# Varying a nanobody against an ABM domain-containing protein

The nanobody in this series covers a patch of an ABM domain-containing protein where helices, strands and a loop meet. Much of the surface is hydrophobic, with polar and charged side chains among the nonpolar ones.

Target sequence: MKIFIRTFAAILTAMVITFPTMAFADSAYLEITLKIDSPDRGAAAGVYSKYKQPFLNEITGAKSKELLIREDDVQVLHGFSSLAEAEAYLSSELFNNDVVVGLKPYLKAAPEVRVYSVF

Starting binder: EVQLVESGGGLVQPGGSLTLSCAASGFISSFIDMAWYRQAPGKKRELVAGIDDDGDIGYMDSVKGRFTISRDNAKNSVYLQMNSLRAEDTAVYYCAAKKLFSLPNSKYWGQGTLVTVSS

A model of the two together, with the target as the first chain:
Amino acid sequence: MKIFIRTFAAILTAMVITFPTMAFADSAYLEITLKIDSPDRGAAAGVYSKYKQPFLNEITGAKSKELLIREDDVQVLHGFSSLAEAEAYLSSELFNNDVVVGLKPYLKAAPEVRVYSVF
Amino acid sequence: EVQLVESGGGLVQPGGSLTLSCAASGFISSFIDMAWYRQAPGKKRELVAGIDDDGDIGYMDSVKGRFTISRDNAKNSVYLQMNSLRAEDTAVYYCAAKKLFSLPNSKYWGQGTLVTVSS
């Protein structure tokens, strides 16, 4: 004679999942921001798509290329191994003879061009 | 690679005229801004005249009414007509240009052409 238990201990075993941290160490980014009217966005995205793989394959230090979209503008974000290689791309034949030529008909204003060091 | 090549410099008497030419080569896309600078011996390089891709023109005060800048986009060329030349116009004249896709404050420069105004 004499009953009574008390205590709930819910041990939530937190499963520690260790992911390998993939450090994407781009040493620089090149941002090119473009004002392009809605009707021309599809054609401009076509230029991006056409030259994405050539950029990654042919441009020294090229690491990544992404098209970022918002209502007011679009941005091509380029990852590079170094600041010098990001700047050298702006003088390359691929950029000047292919990319710029393809984009020029759709530009509403002068593009904004910025480079950043990654730290 | 973009190159700017000036020509038309030489020796001229006070009150005379010269036409300077600047041809861009190795470049398919248009410049947005083209300009003439000059540098006299022992002096800083100074802006003489500028023209943008809309045809908007500016002159330094001392050359207004005597010098005329013009451009021919089909030939990728800019010109400076210099009339009523004075001894103080003696300088090396440089062509400069800014590309449509360029970092802030980046310019292409020619090698220069000498203008000497002397009796």
């Amino acid at each position: 004679m004499k009953i009574f238990i008390r205590t709930f201990a819910a041990i939530l075993t937190a499963m520690v999942i260790t992911f390998p941290t993939m450090a994407f160490a781009d040493s620089a980014y090149l941002e090119i921001t473009l004002k392009i009217d809605s009707p021309d966005r599809g054609a401009a995205a076509g230029v991006y798509s056409k030259y994405k793989q050539p950029f990654l394959n042919e441009i020294t230090g090229a690491k990544s290329k992404e098209l970022l979209i918002r209502e007011d503008d679009v941005q091509v974000l380029h990852g590079f191994s170094s600041l010098a290689e990001a700047e050298a791309y702006l003088s390359s034949e691929l950029f000047n003879n292919d990319v710029v030529v393809g984009l020029k008909p759709y530009l509403k204003a002068a593009p904004e061009v910025r480079v950043y060091s990654v730290f | 690679e973009v190159q700017l090549v000036e020509s038309g410099g030489g020796l001229v008497q006070p009150g005379g005229s010269l036409t300077l030419s600047c041809a861009a080569s190795g470049f398919i896309s248009s410049f947005i801004d083209m300009a003439w600078y000059r540098q006299a011996p022992g002096k800083k390089r100074e802006l003489v005249a500028g023209i943008d891709d809309d045809g908007d023109i500016g002159y330094m005060d001392s050359v207004k009414g005597r010098f005329t800048i013009s451009r021919d986009n089909a030939k990728n060329s800019v010109y400076l007509q210099m009339n009523s030349l004075r001894a103080e116009d003696t300088a090396v004249y440089y062509c400069a240009a800014k590309k449509l896709f360029s970092l802030p404050n980046s310019k292409y420069w020619g090698q220069g052409t000498l203008v000497t105004v002397s009796s």

All structures and binding outcomes here are computer predictions, not measurements. Residues are numbered sequentially along each chain, without an antibody numbering scheme.

The starting binder uses two of its three binding loops. In CDR1, F27 rests against target N96 and S30 hydrogen-bonds to target K104. In CDR3, K99 hydrogen-bonds to target N96, while L100, F101 and L103 cover mostly nonpolar surface. Each variant is made from, and compared with, the template: the best design so far.

## Variant 1: I28Y, S30W, L103E

Binder I28 has no stable contact, S30 bonds to target K104, and binder L103 lies against target E87, L90, V113, R114 and V115. Think of these mutations as a large downgrade to predicted binding.

No reliable bound pose emerges. Glutamate at 103 would put a charge among nonpolar groups and near the acidic target E87, though the two new aromatic residues may share the blame.

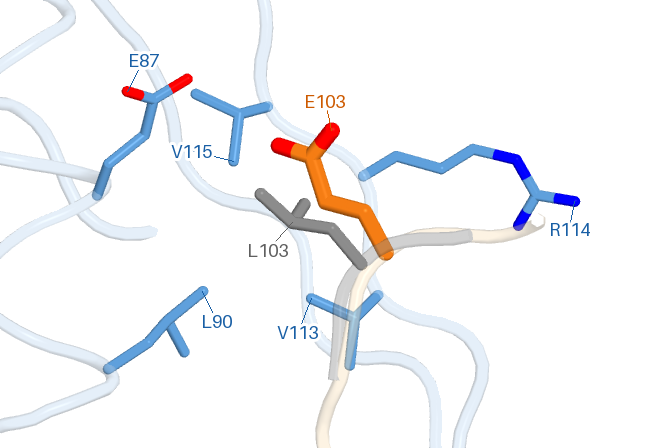
Binder L103E beside target E87, L90 and V113 to V115, with the old side chain gray, the new one orange and target residues blue. Here and below, any dashes link polar atoms that lie close in one sampled model; the text goes by what most predictions agree on, which may be fewer bonds.

## Variant 2: S29T, L100K, L103V

Binder S29 grazes target K104, L100 meets target K104, L107 and P111, and L103 spans helix and strand. With these three mutations, the binder is expected to bind less readily.

Its placement is uncertain. The new lysine may repel target K104, and valine may be too short to fill the space leucine leaves.

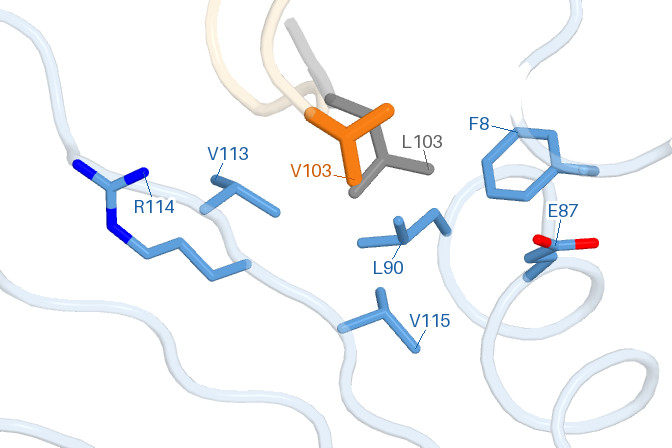
Binder L103V with target F8, E87, L90 and V113 to V115.

## Variant 3: I28T

Binder I28, in CDR1, makes no lasting contact with the target. Engineered into the template, I28T greatly tightens predicted binding, and this variant becomes the template.

T28 only brushes target N96 and N97, but binder F31 now settles against target V100, V101 and K104. The benefit is probably indirect: a smaller, polar residue may let CDR1 sit so that its phenylalanine reaches the helix.

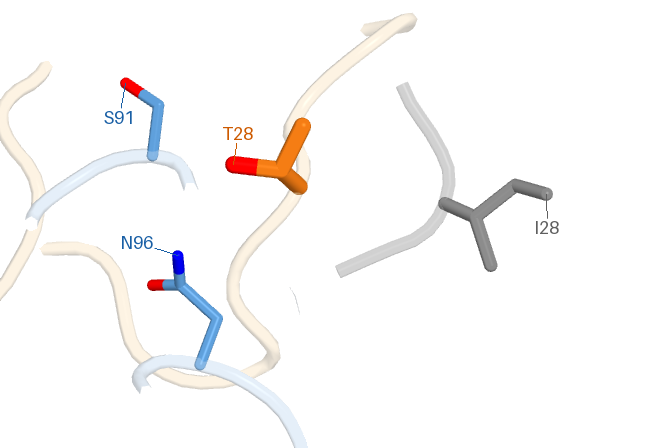
Binder I28T near target S91 and N96, with the old binder laid onto the new pose.

## Variant 4: F31P

The ring of binder F31 covers target V100, V101 and K104. The modelled complex bearing F31P is likely looser than that of the template.

Proline keeps target V100 and K104 but misses V101, and the pose shifts. Binder S29 and S30 gain hydrogen bonds to target N97 and N96, respectively, while K99 loses one to the backbone of target L90. The new bonds apparently cannot replace the ring.

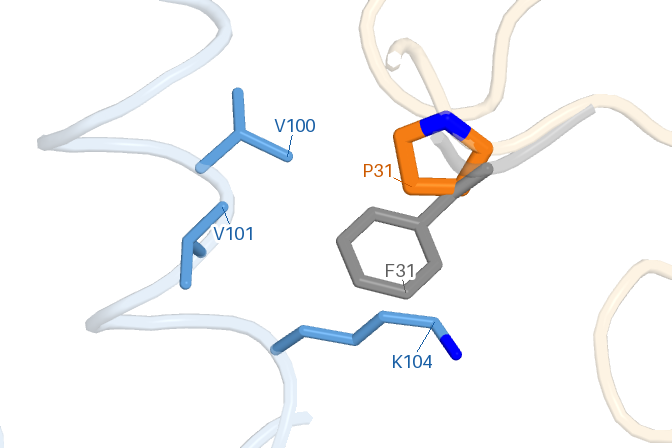
Binder F31P with target V100, V101 and K104.

## Variant 5: T28I, K99E, L103P

Binder T28 brushes target N96 and N97, K99 bonds to the backbone of target L90, and L103 lies between helix and strand. The prediction for this trio: a much worse binder.

The complex has no dependable pose. Glutamate cannot donate lysine's hydrogen bond, proline constrains CDR3, and T28I undoes the earlier gain, so all three could contribute.

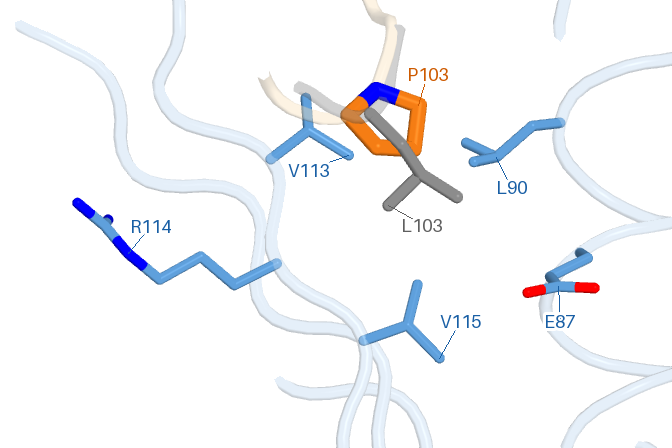
Binder L103P with target E87, L90 and V113 to V115.

## Variant 6: T28I, I32L, K99W

Binder I32 has no regular partner, whereas T28 skims target N96 and N97 and K99 bonds to target L90. Computed binding after these mutations is far weaker.

The binder cannot be placed with confidence. Tryptophan may be too bulky at 99, but the return of I28 could explain the loss by itself.

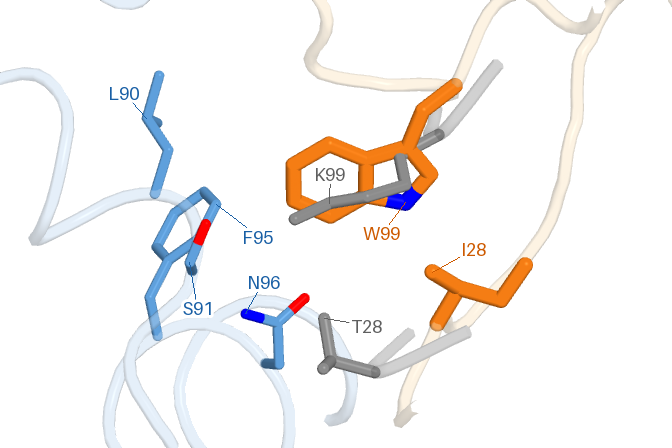
Binder K99W and T28I with target L90, S91, F95 and N96.

## Variant 7: F31V

Valine replaces the binder ring that contacts target V100, V101 and K104. Think of F31V as a major downgrade to modelled binding.

V31 holds no steady contact, although binder L100 gains one with target L107. Hydrophobicity alone seems insufficient here, as this short, branched side chain does not engage the helix.

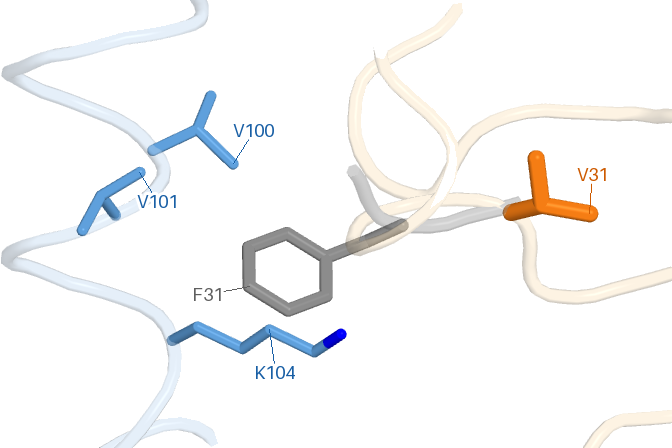
Binder F31V with target V100, V101 and K104.

## Variant 8: G58D, K98R, K99F

Of these binder residues, only K99 has a consistent partner, the backbone of target L90. Carrying all three mutations, the binder is predicted to bind far less readily.

No trustworthy pose results. Phenylalanine cannot supply the side-chain hydrogen bond, and the other mutations might disturb the loops, but their effects cannot be separated.

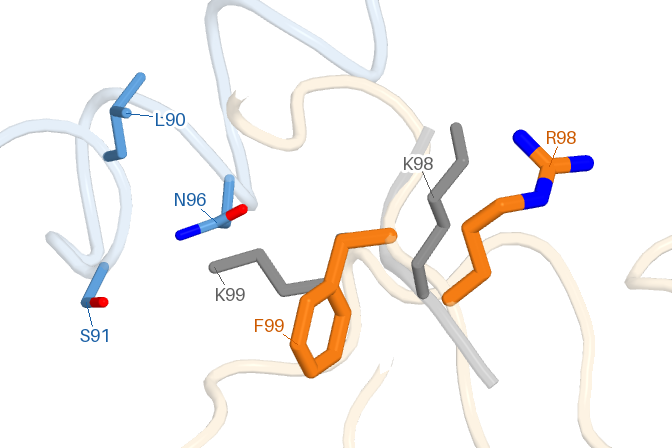
Binder K99F and K98R with target L90, S91 and N96.

## Variant 9: T28L, F31S, L103F

Binder T28 and F31 meet the target helix between N96 and K104, while binder L103 touches target E87, L90 and V113 to V115. Built into the template, these mutations loosen predicted binding.

L28 rests on target N96, S31 hydrogen-bonds to target K104, and F103 adds target L30 to leucine's partners. However, binder L100 loses target K104, and binder F101 loses target L103. Removing the F31 ring plausibly outweighs the gains, and the value of F103 alone remains unknown.

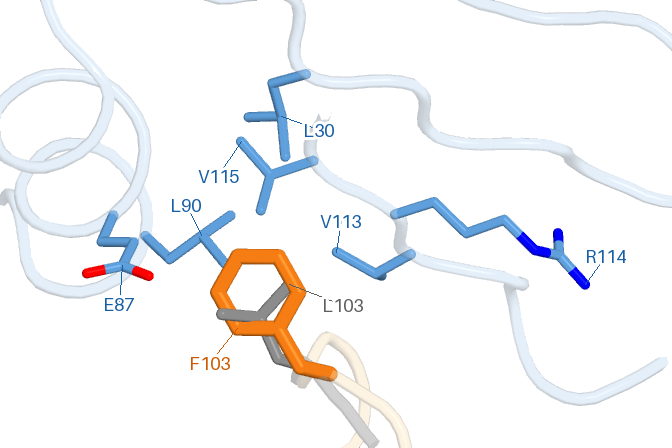
Binder L103F with target L30, E87, L90 and V113 to V115.

## Variant 10: S30K, D53N, P104G

In the template, binder S30 has no stable contact, D53 in CDR2 forms a salt bridge with target K104, and P104 grazes target V113. The modelled complex bearing these mutations is likely tighter, and all three join I28T in the template.

K30 lies along target N97 and V101, N53 hydrogen-bonds to target K104, and G104 makes a backbone-to-backbone hydrogen bond with target V113. Binder L100 gains target L107, while K99 releases target L90. Glycine has the backbone NH that proline lacks, which may help it pair with the strand, but no single mutation can take the credit.

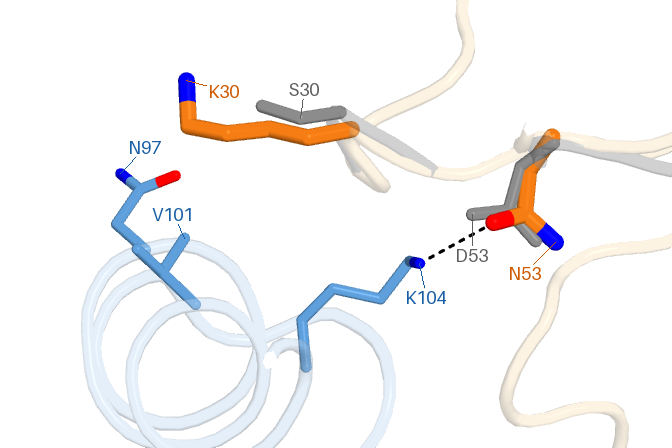
Binder S30K and D53N with target N97, V101 and K104.

## Variant 11: N53K

Binder N53 hydrogen-bonds to target K104. The prediction for N53K: a much worse binder.

K53 finds no steady partner. Binder K30 also leaves target N97 and V101, and L100 leaves target A110. Repulsion between the new lysine and target K104 may unsettle all three loops.

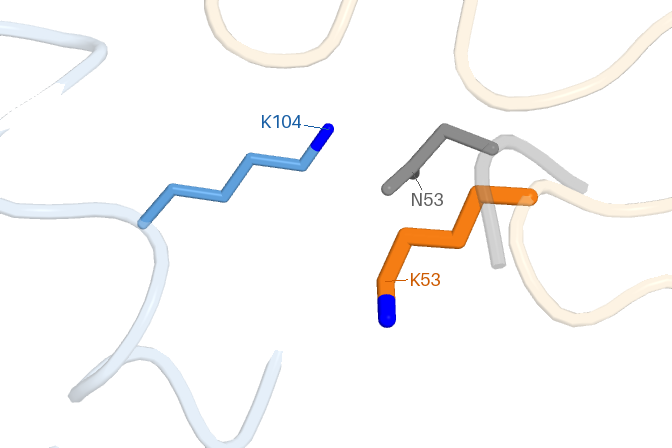
Binder N53K with target K104.

## Variant 12: T28I, F31E, S102A

Binder T28 now skims target S91 and N96, F31 covers target V100, V101 and K104, and S102 grazes target V113. Expected binding after these mutations is much weaker.

I28 and A102 keep the light contacts, and S29 gains target N96. E31 retains target V100 and forms a salt bridge with target K104, but the K30 contacts disappear, as does that of L100 with target A110. A salt bridge seems poor compensation for losing the ring and restoring I28.

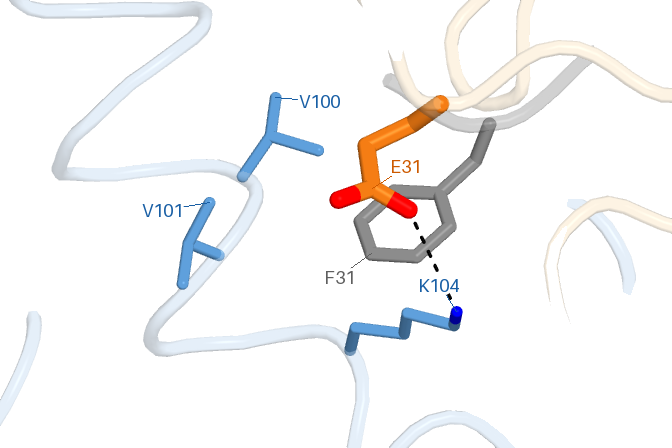
Binder F31E with target V100, V101 and K104.

## Variant 13: T28I, S29F, I57T

Binder T28 lightly touches target S91 and N96, S29 also grazes N96, and I57 has no regular contact. Think of this set as a steep downgrade to predicted binding.

The pose shifts, bringing I28 against target K104, while F29 and T57 find no steady partners. Binder F31 leaves target V100 and gains target L107, K108 and A109, and K30 loses its contacts. The more hydrophobic CDR1 may favor a less productive seat.

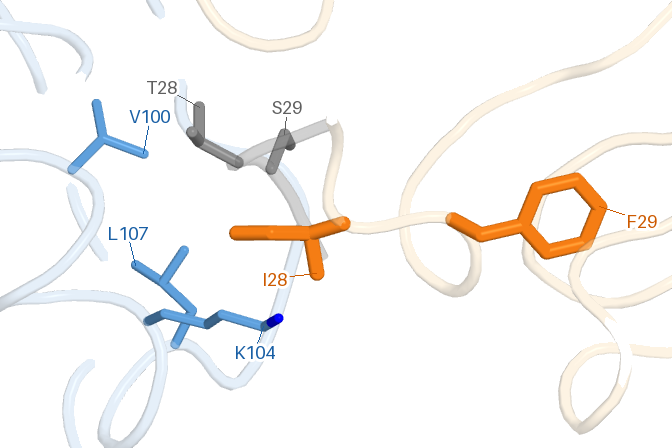
Binder T28I and S29F with target V100, K104 and L107, the old binder laid onto the new pose.

## Variant 14: F31L, N53P, F101L

Binder F31 and N53 both meet target K104, and F101 nestles among target I32, L34, F95, V100, L103, L107, P111 and V113. So mutated, the binder is expected to bind far less readily.

No convincing pose forms. Leucine probably underfills both aromatic sites, and proline lacks asparagine's hydrogen-bonding side chain, though the individual costs are unresolved.

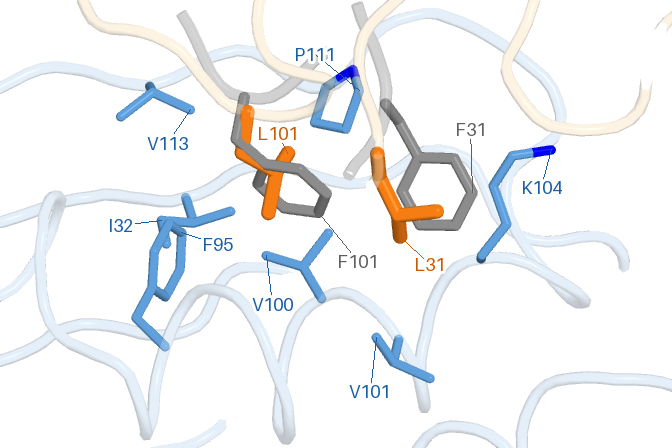
Binder F101L and F31L with target I32, F95, V100, V101, K104, P111 and V113.

## Variant 15: D54I

Binder D54, in CDR2, forms a salt bridge with target K104. Introduced into the template, D54I greatly loosens computed binding.

Isoleucine scarcely reaches that lysine. Binder K30 loses target N97 and V101, and L100 loses target A110, suggesting that the charge pair helps hold the other loops in place.

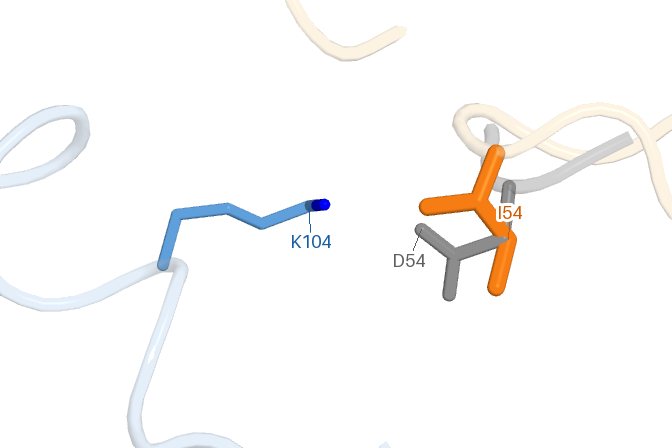
Binder D54I with target K104.

## Variant 16: D54Y

Tyrosine replaces the same binder aspartate paired with target K104. The modelled complex bearing D54Y is likely looser than that of the template.

Y54 leans against target K104, and binder L100 loses target A110, but the K30 contacts survive. Packing a ring against the lysine may recover part of the salt bridge's contribution, which isoleucine fails to do.

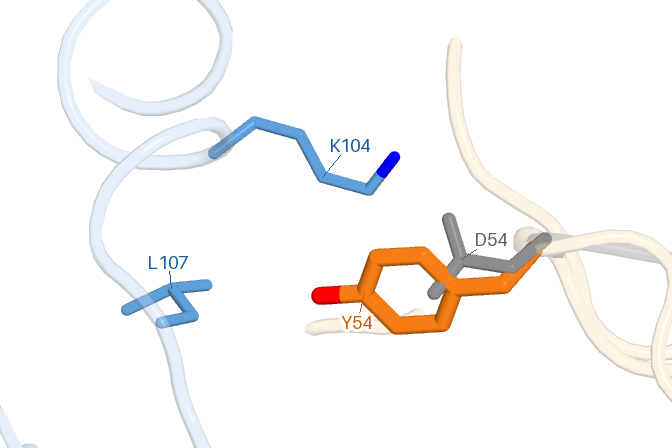
Binder D54Y with target K104 and L107.

## Variant 17: F31H

Histidine replaces the binder phenylalanine lying on target V100, V101 and K104. The prediction for F31H: a worse binder.

H31 keeps target V100 and hydrogen-bonds to the backbone of target N96, while T28 and S29 bond to target S91 and N96, respectively. Yet K30 loses its contacts and L100 loses target L107. Once more, added hydrogen bonds appear not to repay lost packing.

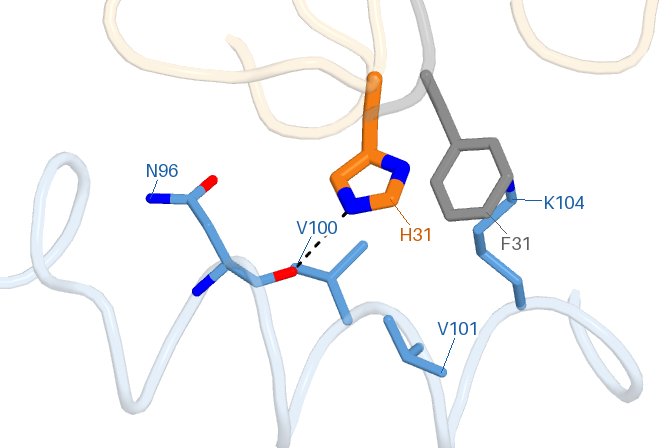
Binder F31H with target N96, V100, V101 and K104.

## What the target asks of a binder

The best design is variant 10, carrying I28T, S30K, D53N and P104G. It has a confidently modelled interface and is predicted to bind far better than the start.

Final binder: EVQLVESGGGLVQPGGSLTLSCAASGFTSKFIDMAWYRQAPGKKRELVAGIDNDGDIGYMDSVKGRFTISRDNAKNSVYLQMNSLRAEDTAVYYCAAKKLFSLGNSKYWGQGTLVTVSS

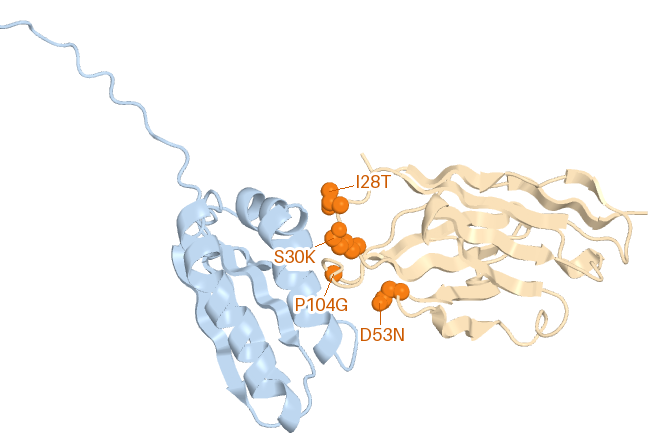
The final complex, with the target pale blue, the binder pale orange and side chains that differ from the start as orange spheres.

The predictions favor a hydrophobic CDR3 core, with binder F101 in the nonpolar pocket and L100 and L103 on either side, although these positions change only alongside others. In CDR1, they favor phenylalanine at 31 against target V100, V101 and K104, where proline, valine and histidine each do worse. Threonine is strongly preferred to isoleucine at binder position 28, despite hardly touching the target.

Around target K104, the predictions favor a hydrogen-bond acceptor at binder position 53 and a negative charge at 54. Binder K30 and G104, favored as a set with N53, add packing on the helix and a backbone bond to target V113. The changes to avoid are a positive charge at 53, loss of the acid at 54, trading the F31 ring for polar contacts and, less certainly, charged or smaller residues in the CDR3 core.